Side-chain changes in a minibinder against a 3-hydroxyacyl-(acyl carrier protein) dehydratase

The site poses a problem of mixed chemistry: aromatic side chains, charged residues and a stretch of β-strand lie close together, and a binder must cover nonpolar surface without stranding polar groups away from water. The target is a predicted 3-hydroxyacyl-(acyl carrier protein) dehydratase from a mine drainage metagenome, possibly one domain of the protein. The binder has 66 residues and approaches with one helix and three strands. All structures and effects on binding are computed, not measured.

Target sequence: MPEYPDLAELLPLAGRAILLDKIVTEGAKGVTTLARITSEHPFYSVELGGVPSWVGIELMAQTIGLHAGLVAQREHRLPRVGYLLGTRRYVPAVPFFQEDTELVIAAEKLYSDAAGLGAYACIIESSGKLLVNATVIVYQGKEDANT

Starting binder: ELTVEEAIRKVDDALREAENAEPGKVIELTVTMRKKGFIWRFRLRARKDPDDGELDFKLVITPEEA

Predicted complex (target, then binder):
């Protein structure tokens, strides 16, 4: 089985701030990742006993970034800086992700163009239960992420 | 700089404000918190879509080494 590169090599600028644990699978249009919610999570709230569900936007964004990074690597180029433009219909089924929950994040490309605009259908699940879905709109800039 | 709990409350309040506002009205929030050796900047823009009334928002979370 092929091993994926370190996530920090695939994600521009965000090495020590990576919130994902690993890539599970990759397809032509997308990627699936894992993130376990622990009390060491940067956005962990003792009052909630977990992480607010709107943090899932960043998990989705980083998952999209990993897909773009894998594509860039296969095209023998450096990953480029990506920007989150917005989300559509981010409607979580839960107010927060509980501690000790393992999240599965999947991002599938719906659209991209030569100008750098892209849209992804994203979901977050745990134990086969859908927790969040959204359409995430991104822009991939012209600058390489090698700074 | 905010604690994690304060930052969460600020974001939740802004999202609730956007849900309760007139469609099309943009609610913006920028806050920072310090956690795990980073300063985390949250930049939120949220509004109800004027066409379908659904909440539409962008939240960018940017870590900076502290």
């Amino acid at each position: 089985m092929p091993e994926y590169p370190d996530l920090a090599e695939l994600l521009p600028l965000a090495g020590r701030a990576i919130l994902l644990d690993k890539i599970v699978t990759e397809g032509a249009k997308g990627v699936t990742t894992l993130a376990r919610i622990t009390s060491e999570h940067p956005f962990y709230s003792v009052e909630l006993g977990g992480v607010p569900s709107w943090v899932g936007i960043e998990l989705m964004a980083q998952t999209i970034g990993l897909h773009a990074g894998l594509v860039a690597q296969r095209e023998h180029r450096l990953p480029r800086v990506g920007y989150l433009l917005g989300t559509r219909r981010y409607v979580p089924a839960v107010p927060f992700f509980q501690e000790d929950t393992e999240l599965v994040i999947a991002a599938e490309k719906l659209y991209s163009d030569a100008a750098g605009l892209g849209a992804y259908a994203c979901i977050i699940e745990s134990s086969g239960k859908l927790l969040v879905n959204a359409t995430v709109i991104v822009y991939q800039g012209k600058e390489d992420a090698n700074t | 700089e905010l604690t994690v709990e304060e930052a969460i409350r600020k974001v939740d309040d802004a999202l609730r404000e956007a849900e309760n506002a007139e469609p099309g009205k943009v609610i913006e929030l920028t806050v920072t918190m310090r956690k795990k050796g980073f300063i985390w900047r949250f930049r939120l823009r949220a509004r109800k879509d004027p066409d379908d009334g659904e909440l539409d928002f962008k939240l960018v979370i940017t870590p900076e080494e502290a």

Each design is made from, and compared with, the best design so far, initially the starting binder. Mutated residues belong to the binder, and the partners they contact belong to the target.

Design 1. E54R reverses the charge of a third-strand glutamate that lies against target Arg89. Expected binding is essentially unchanged, and the mutation is not kept. The arginine still touches Arg89 despite their like charges, suggesting that charge matters little here.

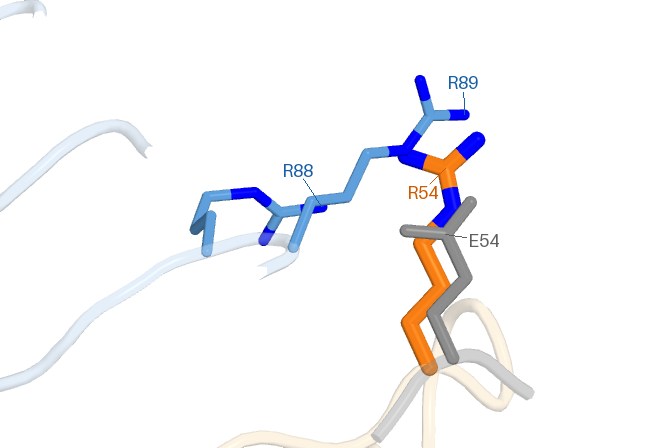
E54R near target Arg88 and Arg89, with the old side chain gray, the new one orange and target residues blue. Each close-up shows one of several predicted models, with close polar atoms joined by dashes; the text counts only contacts that most of the models share.

Design 2. I8A shortens a helix residue contacting target Ser45, Pro52 and Trp54, while D52E lengthens a loop residue paired with Arg88. The design is expected to be a much weaker binder. No reliable pose emerges. Lost nonpolar bulk at position 8 is a plausible cause, but neither mutation is tested alone.

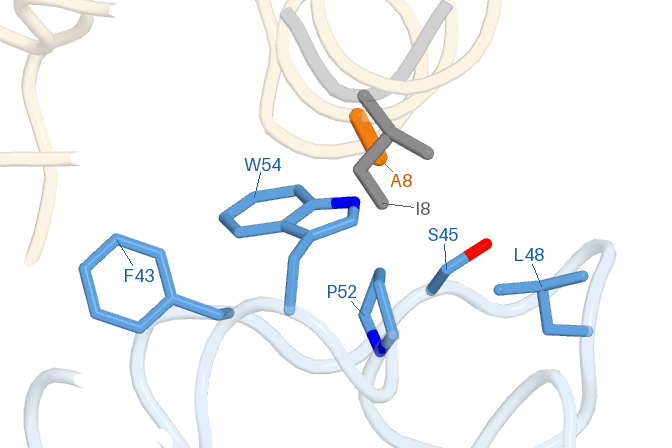
I8A among target Phe43, Ser45, Leu48, Pro52 and Trp54.

Design 3. E5D shortens a helix glutamate that hydrogen-bonds to target Ser45 and the backbone of Val46 and Glu47. The prediction is about level, so glutamate stays. Aspartate loses the backbone bonds but keeps the one to Ser45, and binder Arg9 gains a salt bridge to Glu47, which may compensate.

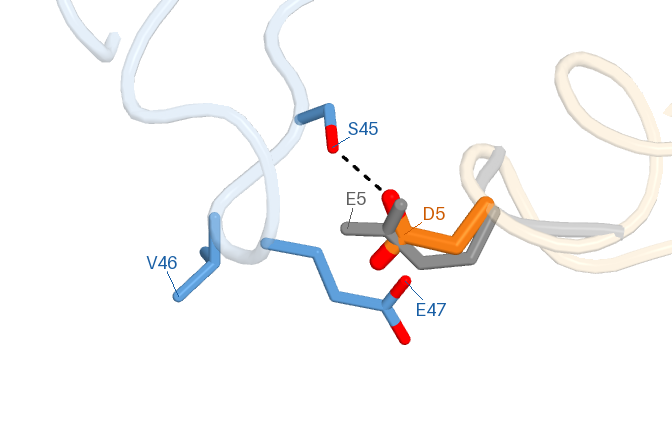
E5D beside target Ser45, Val46 and Glu47.

Design 4. L59K puts a charge on the third strand where leucine rests on target Trp54. A weaker binder is expected. Lysine still touches the ring, but binder Ile8 and Asp12 lose their contacts with it. A charged group probably fits poorly in this nonpolar cluster.

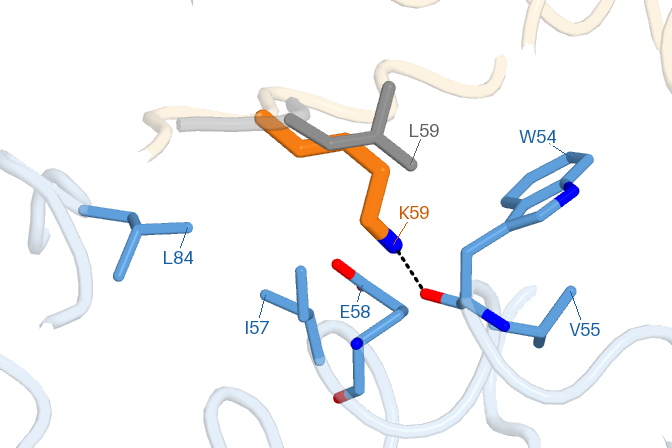
L59K with target Trp54, Val55, Ile57, Glu58 and Leu84.

Design 5. K35P replaces a first-strand lysine touching target Pro42. K58A removes a third-strand lysine that lies along Leu84 to Gly86 and hydrogen-bonds to the Leu84 backbone. Predicted binding hardly moves, and neither is retained. Proline keeps the Pro42 contact, while alanine only grazes Gly86 and Thr87. Neither lysine appears essential, although the effects could offset each other.

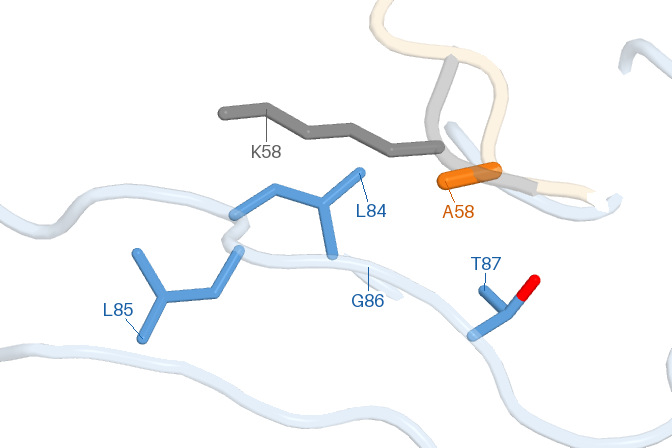
K58A alongside target Leu84, Leu85, Gly86 and Thr87.

Design 6. F38L exchanges a second-strand phenylalanine, which contacts target Arg16, for leucine. This design is expected to be a stronger binder and becomes the best design so far. Leucine reaches both Arg16 and Ala17; elsewhere, binder Arg9 pairs with Glu47 and Lys36 bonds to the Glu40 backbone. The smaller, branched side chain may sit more snugly against this target helix.

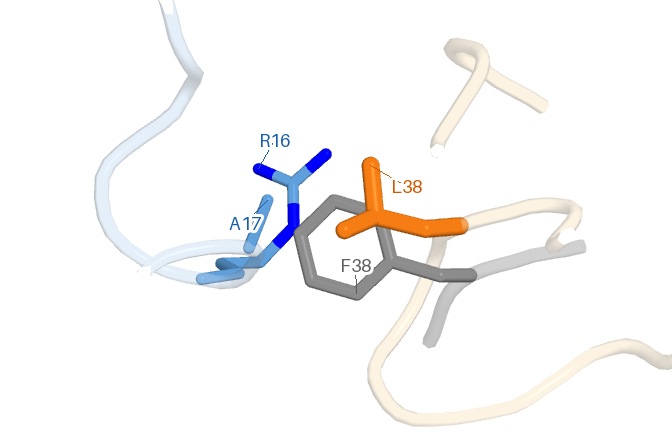
F38L against target Arg16 and Ala17.

Design 7. E5I removes the carboxylate bonded to target Ser45 and Val46, and I61V trims a third-strand residue touching Phe43 and Glu58. The pair is expected to make a far weaker binder. The complex cannot be modelled with confidence; lost hydrogen bonds, reduced packing or both could be responsible.

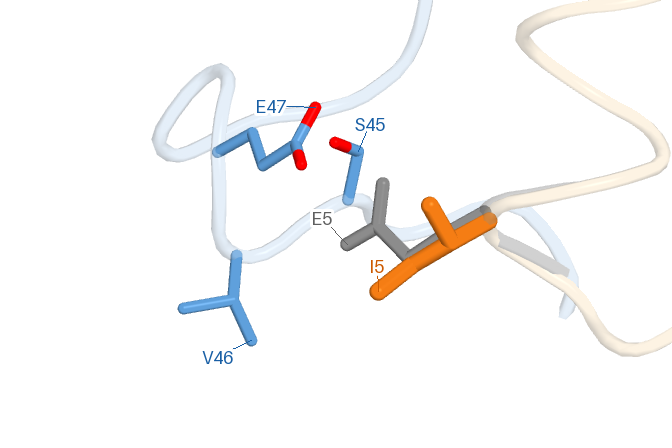
E5I near target Ser45, Val46 and Glu47.

Design 8. F57W enlarges a third-strand ring that meets target Trp54, Ile57 and Tyr90. The result is expected to be a weaker binder. Tryptophan keeps all three partners and makes a backbone hydrogen bond to Thr87, so the contacts do not explain the decline.

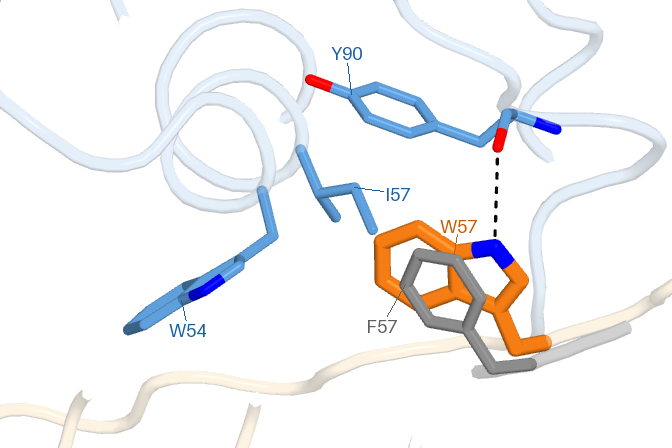
F57W among target Trp54, Ile57 and Tyr90.

Design 9. M33I alters a first-strand contact with target Phe43, and L38W places a large ring where leucine meets Arg16 and Ala17. A much weaker binder is expected. Isoleucine still touches Phe43, but tryptophan loses Ala17, and the salt bridge from binder Arg9 to Glu47 breaks. Excess bulk at position 38 is a reasonable suspect, though M33I may contribute.

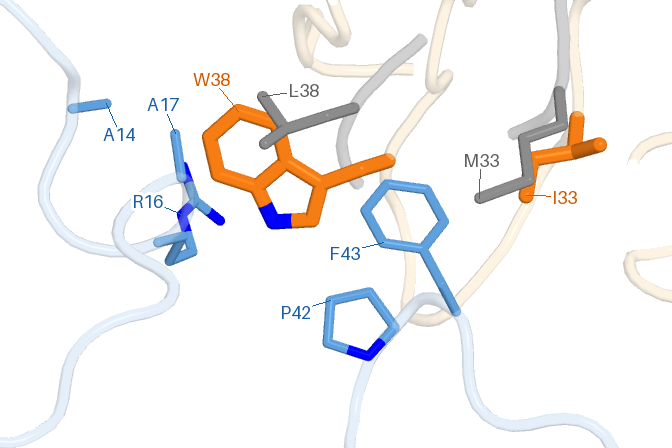
M33I and L38W with target Ala14, Arg16, Ala17, Pro42 and Phe43.

Design 10. E5L, on its own, replaces the glutamate bonded to target Ser45 and Val46. It is expected to give a far weaker binder. Leucine touches only Glu47 and forms neither hydrogen bond. Since aspartate is tolerated, this loop seems to need a hydrogen-bond acceptor, even at the price of a like charge near Glu47.

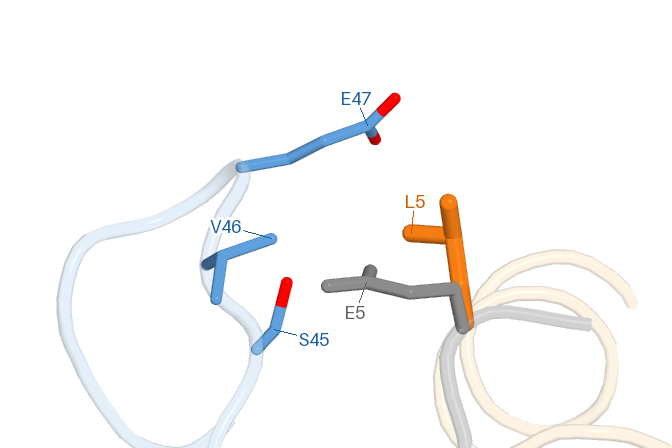
E5L next to target Ser45, Val46 and Glu47.

Design 11. K35L changes the lysine on target Pro42, and I61A cuts back the isoleucine on Phe43 and Glu58. Together they are expected to yield a much weaker binder. Leu35 touches Pro42 and Phe43, whereas Ala61 leaves Phe43 and scarcely reaches Glu58. A gap at position 61 could explain this, but the two effects are not separated.

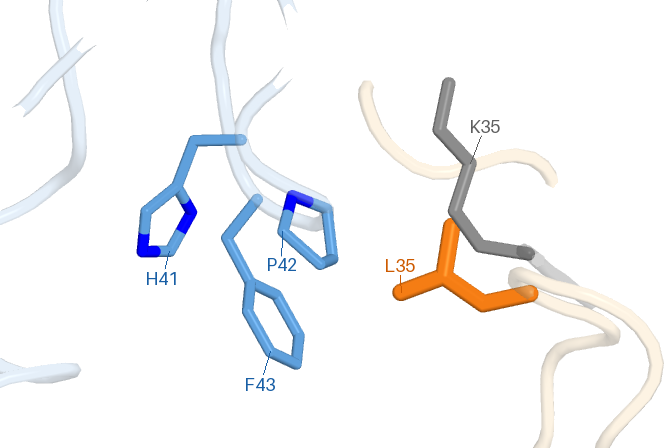
K35L beside target His41, Pro42 and Phe43.

Design 12. D12F replaces a helix aspartate hydrogen-bonded to target Trp54, and K35F replaces the lysine on Pro42. The design is expected to be a far weaker binder. No dependable pose is found. Phe12 cannot reproduce the hydrogen bond, and either new ring might crowd the interface.

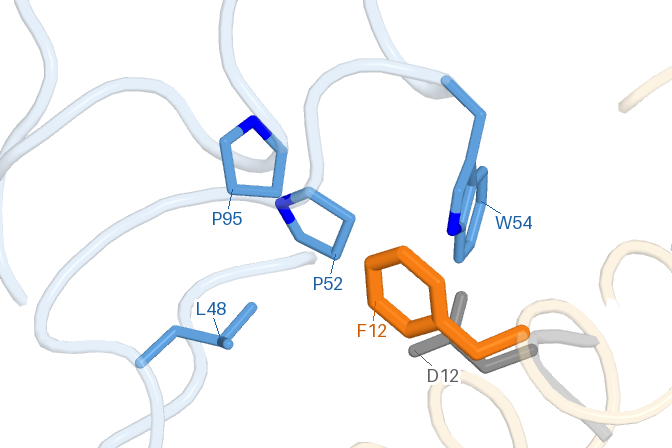
D12F near target Leu48, Pro52, Trp54 and Pro95.

Design 13. E54Q neutralizes a glutamate that now only brushes target Arg89, and L59F enlarges the leucine on Trp54. The expectation is a weaker binder. Glutamine rests on Arg89 and phenylalanine adds a contact with Ile57, but binder Arg9 loses Glu47. Because position 54 tolerates arginine in design 1, the ring at 59 is the likelier, though unproven, cause.

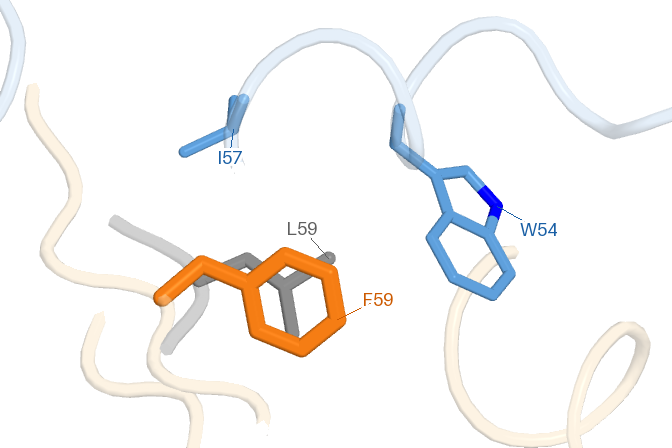
L59F against target Trp54 and Ile57.

Design 14. K35A reduces the lysine touching target Pro42 to a methyl group. The design is expected to bind about as well and is not carried forward. Alanine maintains the contact, suggesting that the lysine's length and charge add little.

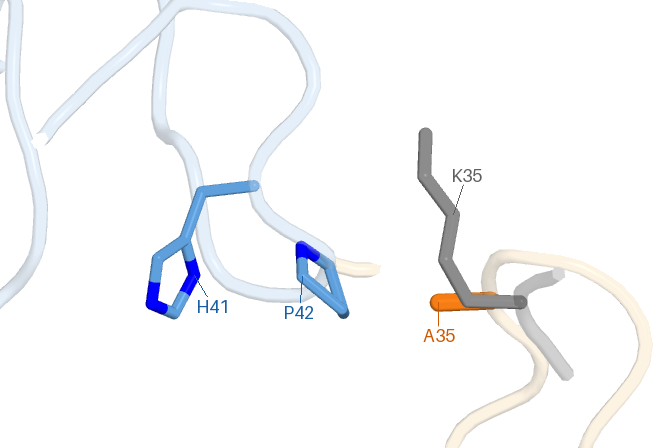
K35A next to target His41 and Pro42.

Design 15. V4T adds a hydroxyl to a helix position touching target Phe43. K36N replaces a loop lysine that contacts Pro42 and bonds to the Glu40 backbone. The combination is expected to be a stronger binder, and both mutations are kept. Threonine stays on Phe43, asparagine only skims Arg16, Glu40 and Pro42, and binder Asp49 gains a salt bridge to Arg89. That bridge may help, but the local contacts offer no clear explanation.

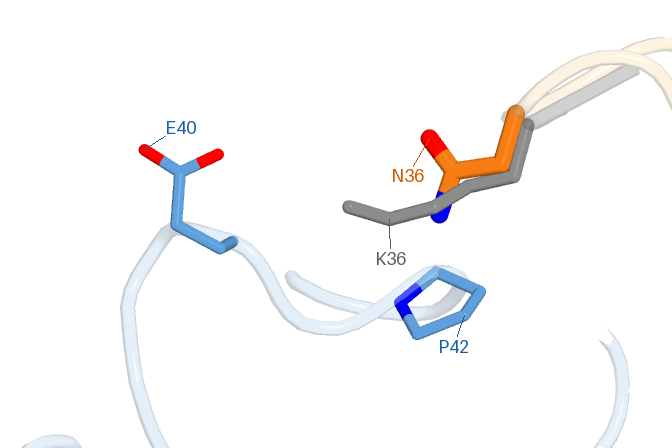
K36N near target Glu40 and Pro42.

Design 16. F57W is tried on this new background, where phenylalanine still meets target Trp54, Ile57 and Tyr90. Again a weaker binder is expected. The local contacts persist, but binder Asp49 and Asp52 lose their salt bridges to Arg89. The repeated result suggests that the larger ring fits less well.

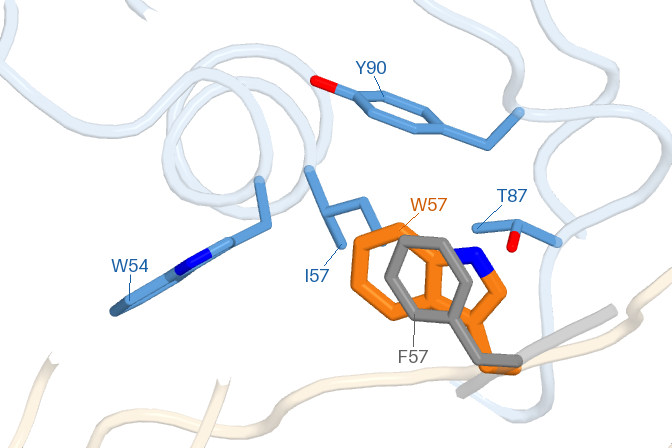
F57W with target Trp54, Ile57, Thr87 and Tyr90.

Design 17. I8H and V11A alter two helix residues that both contact target Trp54, with Ile8 also touching Ser45 and Pro52. This is expected to be a much weaker binder. Histidine sits against Leu48 and Pro52, alanine hardly reaches Trp54, and binder Asp12 loses its bond to that ring. The helix apparently shifts once its nonpolar face is disrupted.

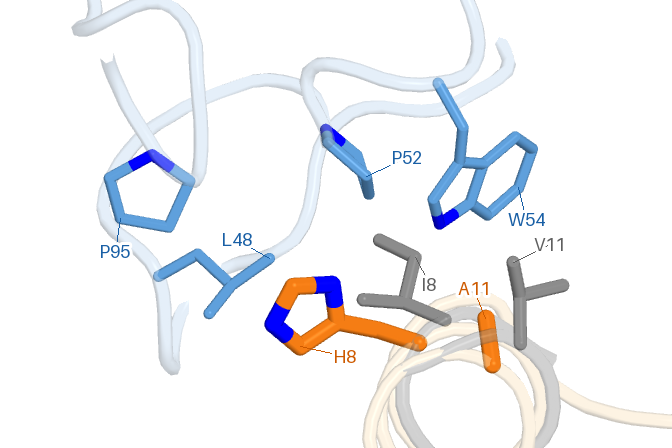
I8H and V11A near target Leu48, Pro52, Trp54 and Pro95, with the old binder superimposed on the new pose.

Design 18. L38Y puts a phenolic ring in place of the leucine on target Arg16 and Ala17. A far weaker binder is expected. Tyrosine makes only glancing contact with Gly15, Arg16 and Ala17. Taken with designs 6 and 9, this suggests that aromatic rings suit this spot less well than leucine.

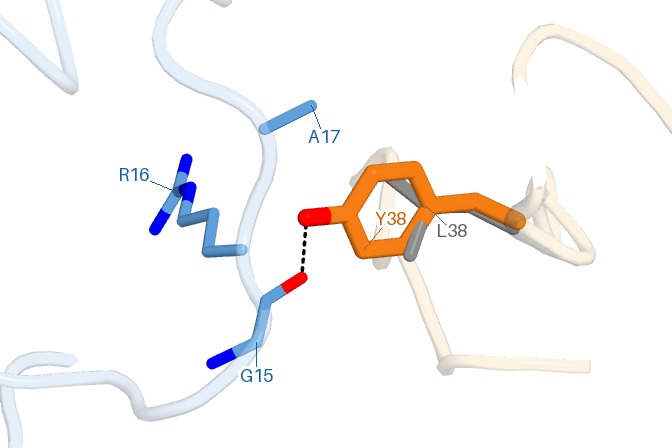
L38Y beside target Gly15, Arg16 and Ala17.

Design 19. F42L shrinks a second-strand residue touching target Phe43 and Trp54, and P63A replaces a third-strand proline on Leu13 and Ala17. The design is expected to be a stronger binder, and both mutations are retained. Leucine keeps both aromatic partners, while alanine just reaches Ala17. No contacts are gained to explain the result; relief of crowding or of backbone strain is possible.

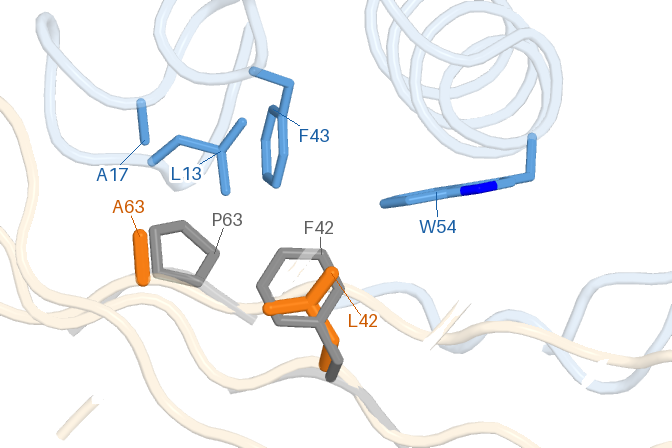
F42L and P63A with target Leu13, Ala17, Phe43 and Trp54.

Design 19 is the best overall. It carries V4T, K36N, F38L, F42L and P63A and is expected to be a much stronger binder than the starting design.

Final binder: ELTTEEAIRKVDDALREAENAEPGKVIELTVTMRKNGLIWRLRLRARKDPDDGELDFKLVITAEEA

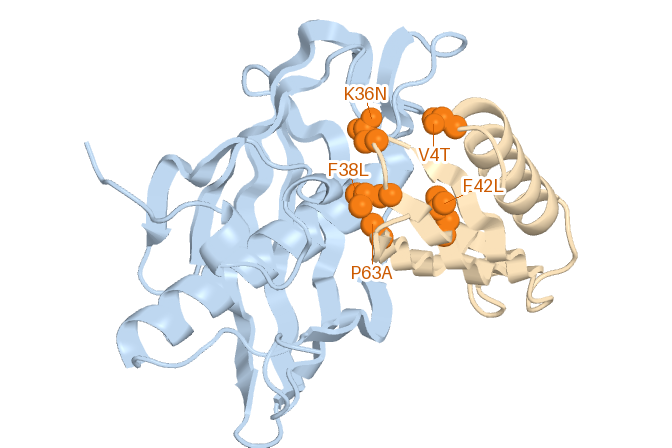
The final complex, with the target pale blue, the binder pale orange and side chains that differ from the start as orange spheres.

For this target, the predictions favor close-fitting, mostly aliphatic cover for Phe43 and Trp54. Binder Ile8, Val11, Leu15, Leu42 and Leu59 surround Trp54, while Thr4, Met33, Trp40, Leu42 and Ile61 meet Phe43. Leucine is preferred at binder position 38, against target Arg16 and Ala17, and phenylalanine over tryptophan at 57.

Among polar contacts, the predictions favor an acceptor such as glutamate or aspartate at binder position 5, facing target Ser45. The final model also joins binder Asp12 to target Trp54, Arg9 to Glu47, Asp49 and Asp52 to Arg89, and Glu65 to Arg16, although none of these is tested alone. Binder position 35 tolerates alanine, and 54 tolerates charge reversal.

The predictions disfavor a nonpolar residue at binder position 5, an aromatic ring at 38 and lysine at 59. Evidence from paired mutations also cautions, less firmly, against shrinking positions 8, 11 or 61 and against placing rings at 12 or 59.